The target is a bacterial RNA-binding S4 domain-containing protein, possibly a single domain of a larger chain. The site addressed by the binder, an antibody Fv, spans helix, strand and loop surfaces and mixes hydrophobic patches with charged side chains. All structures and outcomes here were computed; none came from an assay.

Target sequence: MNDPLKIIAELKEEFVELYKILKFEGLVESGGMAKQIIADGQVIVNGEVETRKRKKIIAGDKIEYSGQSIDVKGKKVKP

Starting Fv: VH: EVQLQQSGPELVKPGASVKVSCKASGYTFTYHVMYWVKQSHGKSLEWIGYINPANGRTSYNQKFKGKATLTVDKSSSTAFMHLNSLTSEDSAVYYCARLLPADIGGMLYWGQGTSVTVSS VL: DIVLTQSPASLAVSLGQRATISCKASQSLLEFGNNRLNWYQQKPGQPPKLLIYAASNRASAIPARFSGSGSGTDFTLNIHPVQEEDAATYYCQQTFNAPLTFGGGTKLEIK

Numbering runs sequentially along each chain rather than following an antibody scheme. Binder residues carry VH or VL, and residues without a chain label belong to the target.

At the start, CDR-H1 lay against M33, I37 and the stretch from Y65 to Q68. CDR-H2 reached L5 and the region from E25 to E29, CDR-H3 touched Q42 and I44, and CDR-L1 formed salt bridges with K62 and E64. Each candidate was built on the best design so far, called the reference, and compared with it.

## Candidate 1

The takeaway for VH Y31F with VH V33A was that predicted binding improved. In CDR-H1, VH F31 kept the tyrosine's contacts with M33 and I37 and its backbone hydrogen bond to Y65, and also reached Q36. The smaller VH A33 rested against S66 instead of Q68, while keeping its backbone bond to S66.

Elsewhere, VH A54 met M33, and new hydrogen bonds formed to D3 and P4. Removing a hydroxyl and trimming a branched side chain may have let the loop settle closer, though neither change was tested alone. Both entered the reference.

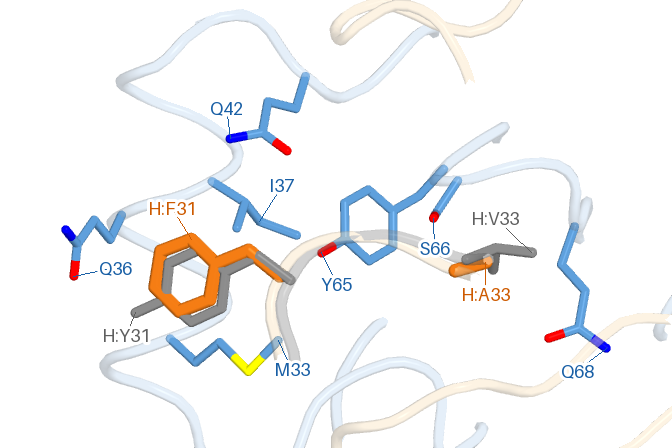
VH Y31F and VH V33A beside M33, Q36, I37, Y65, S66 and Q68, with old side chains in gray, new ones in orange and target residues in blue. Each close-up shows one of several predicted models, with close polar atoms joined by dashes; the text goes by what most predictions agree on, which may be fewer bonds.

## Candidate 2

Grafting VH N52L and VL F32I onto the reference left its predicted grip on the target about the same. In CDR-H2, leucine could not make the hydrogen bond from VH N52 to the L27 backbone and only grazed G26, L27 and Q68. In CDR-L1, isoleucine covered N46 and K62 as phenylalanine had. Bonds to S66 and K6 appeared while others to P4 and G47 disappeared, perhaps evening out. Neither change was kept.

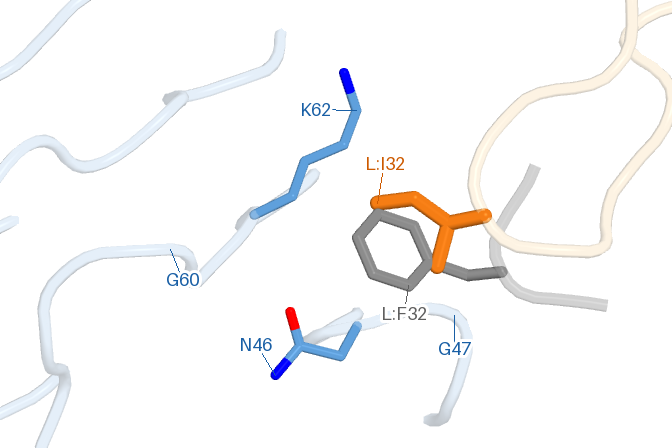
VL F32I with N46, G47, G60 and K62.

## Candidate 3

Next came VH N55V, which raised the predicted affinity relative to the reference. This CDR-H2 asparagine had hydrogen-bonded to the G26 backbone, whereas valine nestled against G26, V28 and E29. The backbone of VL F96 also gained a bond to K6. An exposed hydrogen bond often earns little because water competes for it, so nonpolar coverage of this target loop was probably worth more. The change was carried forward.

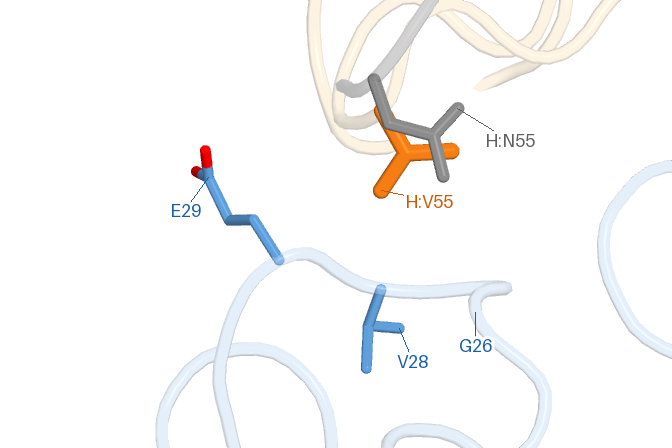
VH N55V with G26, V28 and E29.

## Candidate 4

What VL F32P and VL F96L did to predicted binding was leave it essentially as it was. Proline gave up the ring's contacts with N46 and K62, and neighbouring VL E31 no longer lay against K62. In CDR-L3, VL L96 kept the bond to K6, which relied on the backbone. The packing in this part of CDR-L1 therefore seemed to contribute little. The reference stayed.

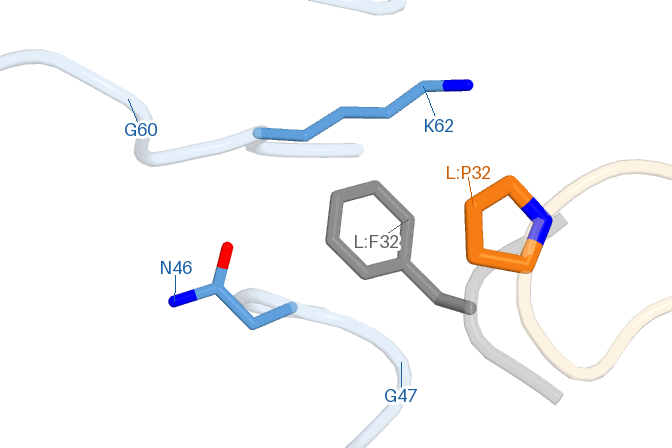
VL F32P with N46, G47, G60 and K62.

## Candidate 5

Predicted affinity after VH I104L stood level with that of the reference. The CDR-H3 isoleucine had no steady target contact in the reference, while leucine, branching farther from the backbone, reached I44. However, VL F96 and VL N97 lost their bonds to K6. The gain and losses may have cancelled, or all been minor. The change was dropped.

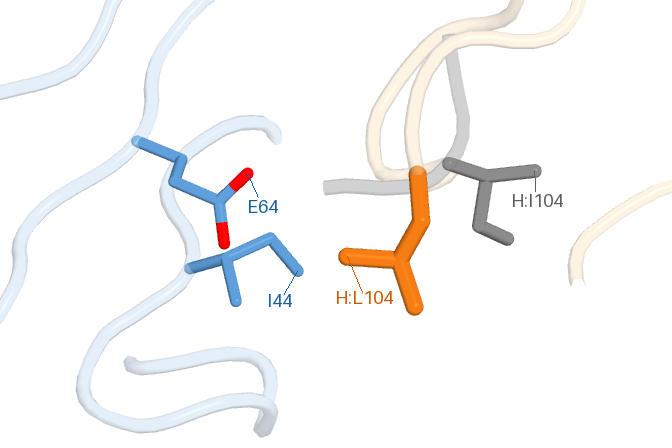
VH I104L with I44 and E64.

## Candidate 6

In the model, VH A54L with VL F96Y appeared to leave the binder far worse at binding the target. VH A54 had fitted against E29 and M33; leucine touched V28 and E29 but lost M33. VH F31 also lost Q36, VH V55 lost E29, and VL Y96 made no steady contact.

The K6 bond had been lost without penalty in candidate 5, so crowding by the larger CDR-H2 side chain was the likelier cause, although the pair was not separated. Both were discarded.

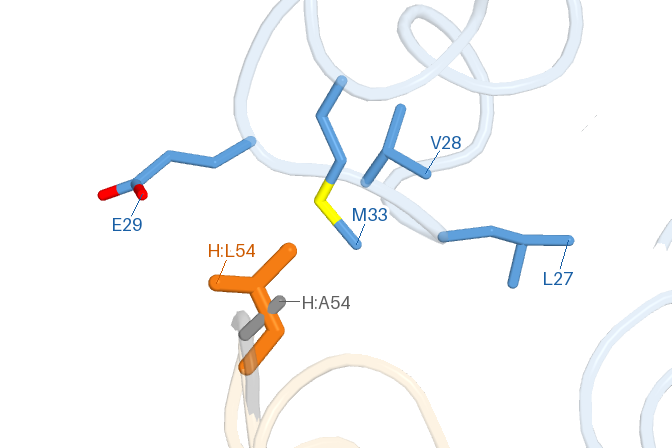
VH A54L with L27, V28, E29 and M33.

## Candidate 7

For VH L99I, the takeaway was that predicted binding held steady. The CDR-H3 leucine had only brushed G67, and isoleucine leaned on S66. VH Y50 gained contacts with S66 and G67, and VH P101 with Q42. The contacts did not explain why these additions brought no benefit. The reference was retained.

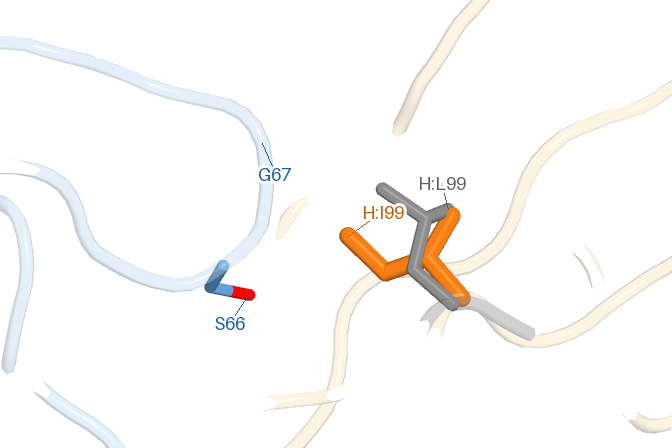
VH L99I with S66 and G67.

## Candidate 8

Putting VH R57L and VH D103N into the reference left its modelled hold on the target unchanged. In CDR-H2, leucine lost the arginine's hydrogen bond to the E25 backbone and only skimmed G26, L27 and Q68. In CDR-H3, asparagine removed a negative charge near E64 and touched G67. The VL A98 bond to D3 also went. Relief of repulsion may have offset the lost bonds. Neither change was adopted.

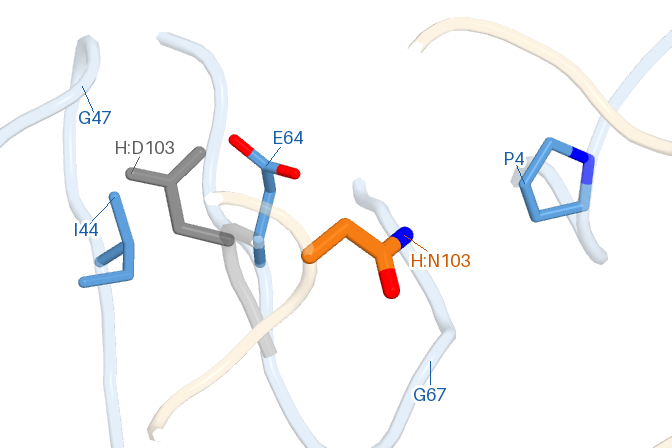
VH D103N with P4, I44, G47, E64 and G67.

## Candidate 9

With VH N52Q and VL E31D, predicted affinity was neither raised nor lowered. The longer amide lost the L27 backbone bond and made only glancing contacts. The shorter acid kept the K62 salt bridge but stopped packing against that lysine and sat near the like-charged E64. VH R57 gained bonds to G26 and Q68, while those to K6 were lost. As in candidate 2, the L27 bond looked dispensable. The reference stood.

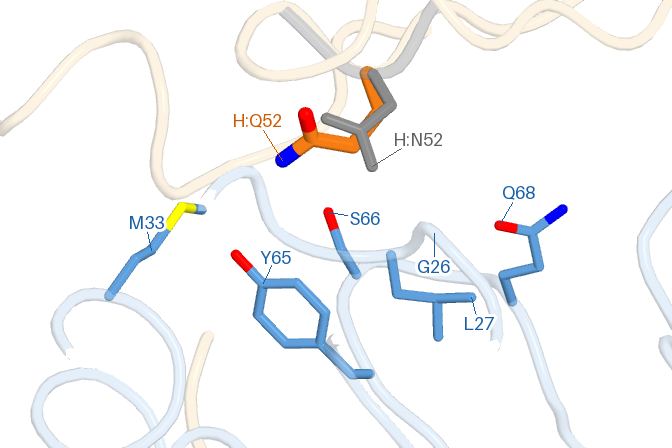
VH N52Q with G26, L27, M33, Y65, S66 and Q68.

## Candidate 10

What VH L99K did was leave predicted binding about where it had been. Lysine, like leucine, made only faint contact with G67, and VH A33 no longer packed against S66. With leucine, isoleucine and lysine all faring alike, this position seemed to ask little of its side chain. The change was set aside.

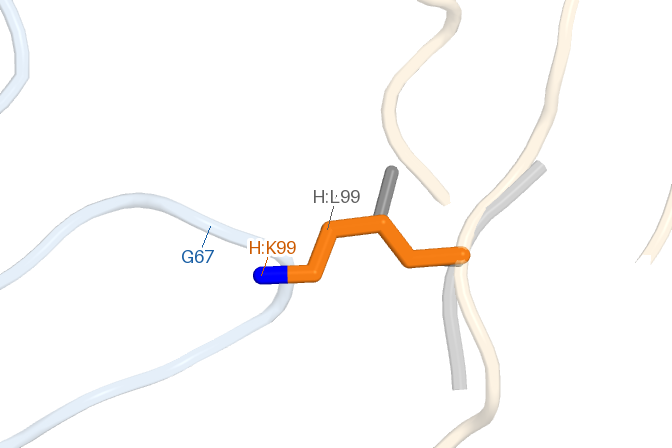
VH L99K with G67.

## Candidate 11

After VH A33Q and VH R57L, predicted affinity stood below that of the reference. Glutamine touched S66 and Q68 and hydrogen-bonded to Q68, but the alanine's backbone bond to S66 was gone. VH L57 again gave up the E25 bond. VH Y35 gained a bond to S66, while VL lost bonds to K6 and D3.

Since VH R57L had been tolerated in candidate 8, albeit with another partner, suspicion fell on the bulkier VH Q33 disturbing the close approach to S66. Neither was kept.

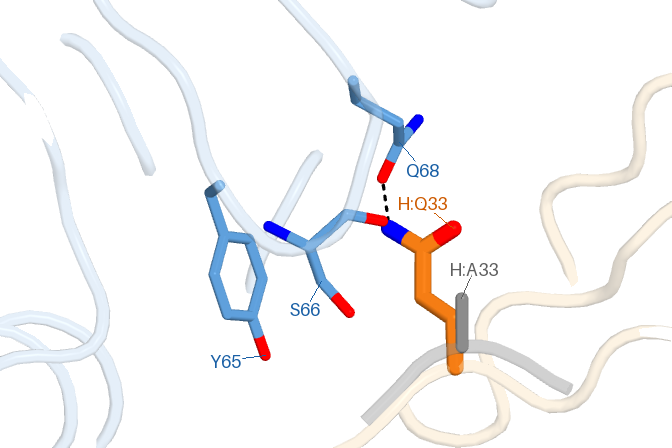
VH A33Q with Y65, S66 and Q68.

## Candidate 12

In this model, VH F31V with VH N52I appeared to make the Fv a much poorer binder. Valine retained M33, I37 and the backbone bond to Y65 but fell short of Q36. Isoleucine exchanged the L27 bond for contact with Q68, and VL N97 lost its bond to K6.

Earlier replacements of VH N52 had been tolerated, which hinted that losing the ring's broad cover of the helix was costly. A poor fit of the β-branched isoleucine remained possible too. The reference was unchanged.

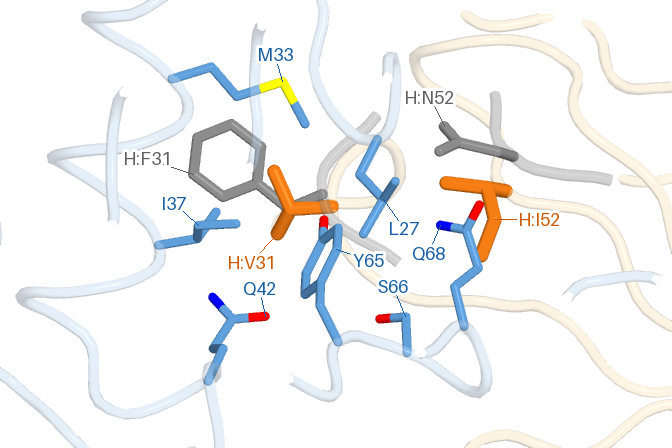
VH F31V and VH N52I with L27, M33, I37, Q42, Y65, S66 and Q68.

## Candidate 13

The takeaway for VH Y50H with VH A102G was an improvement in predicted binding. In CDR-H2, tyrosine had touched L5 and Q68 and hydrogen-bonded to Q68. Histidine kept L5 but lay against G67 and bonded to its backbone. VH R57 now stretched along I7 and Q68 and bonded to Q68, while the VL bonds to K6 were lost.

In CDR-H3, alanine had grazed Q42, and glycine was similarly marginal near Q42 and I44. The smaller ring may have made room for the arginine, though glycine's flexibility could also have helped. Both changes joined the reference.

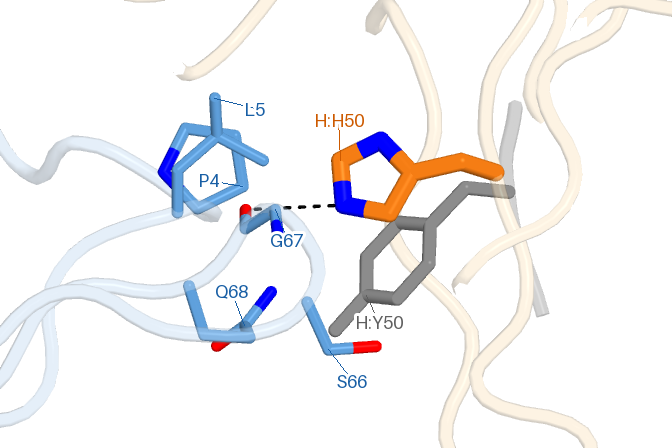
VH Y50H with P4, L5, S66, G67 and Q68.

## Candidate 14

Grafting VH N52D and VH R57E onto the reference greatly loosened its predicted grip. The original residues had engaged the L27 backbone, I7 and Q68, but the variant could not be placed reliably on the target, so its contacts were unknown. Both positions had tolerated neutral replacements in earlier references. Added negative charge near E25 and E29 was thus a plausible cause. Both changes were discarded.

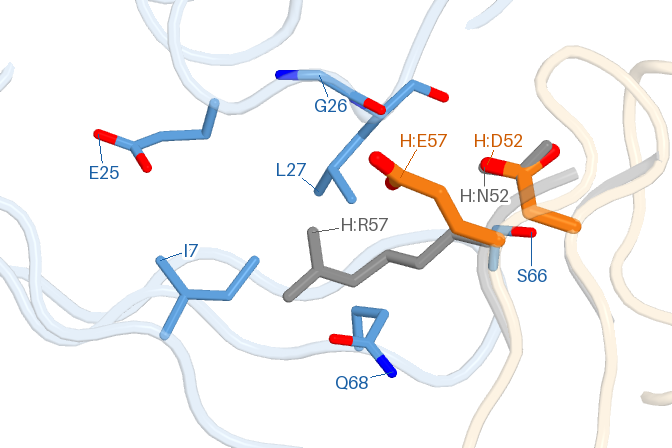
VH R57E and VH N52D, laid onto the reference's pose, with I7, E25, G26, L27, S66 and Q68.

## Candidate 15

Under VL F32Y, predicted affinity neither rose nor fell. Tyrosine sat against N46 and K62 just as phenylalanine had, and its hydroxyl found no new partner. This fitted the tolerance seen with isoleucine and proline. The change was not kept.

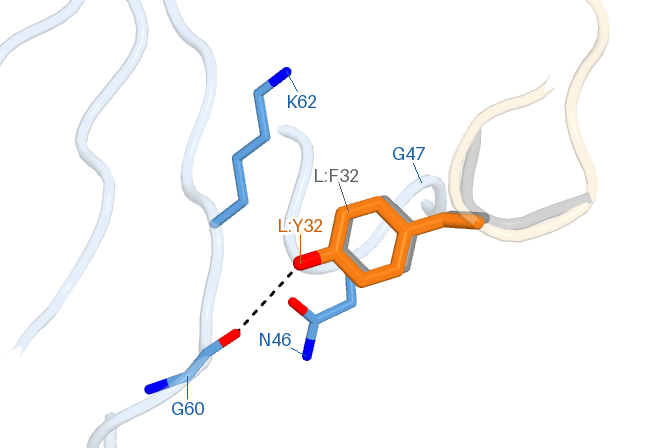
VL F32Y with N46, G47, G60 and K62.

## The final design

The best design was candidate 13, carrying VH Y31F, V33A, Y50H, N55V and A102G, with VL unchanged. It was predicted to bind far better than the starting Fv, and its interface was modelled with confidence.

Final Fv: VH: EVQLQQSGPELVKPGASVKVSCKASGYTFTFHAMYWVKQSHGKSLEWIGHINPAVGRTSYNQKFKGKATLTVDKSSSTAFMHLNSLTSEDSAVYYCARLLPGDIGGMLYWGQGTSVTVSS VL: DIVLTQSPASLAVSLGQRATISCKASQSLLEFGNNRLNWYQQKPGQPPKLLIYAASNRASAIPARFSGSGSGTDFTLNIHPVQEEDAATYYCQQTFNAPLTFGGGTKLEIK

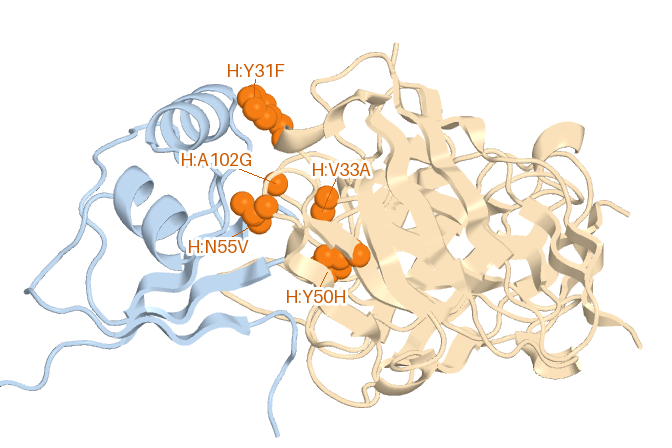
The whole final complex, with the target in pale blue, the binder in pale orange and side chains that differ from the start as orange spheres.

## What the target wanted

The predictions favored an interface carried by CDR-H1 and CDR-H2. The preferred set had an aromatic ring at VH 31 over M33, Q36 and I37, small residues at VH 33 and VH 54, and a compact hydrophobe at VH 55 against G26, V28 and E29. Histidine at VH 50 engaged L5 and G67, with VH R57 along I7 and Q68. Of these, only the gain from VH N55V was shown in isolation.

Salt bridges from VH K74 to E29, VL E31 to K62 and VL R36 to E64 were present in both the starting and final designs, though their worth was not tested. VL 32, VH 99 and VH 104 accepted the replacements tried, without predicted gain.

The combinations to avoid, by these predictions, were those that enlarged VH 33 or VH 54, paired a small VH 31 with isoleucine at VH 52, or put acids at both VH 52 and VH 57. Fit appeared to matter more than simply adding contacts.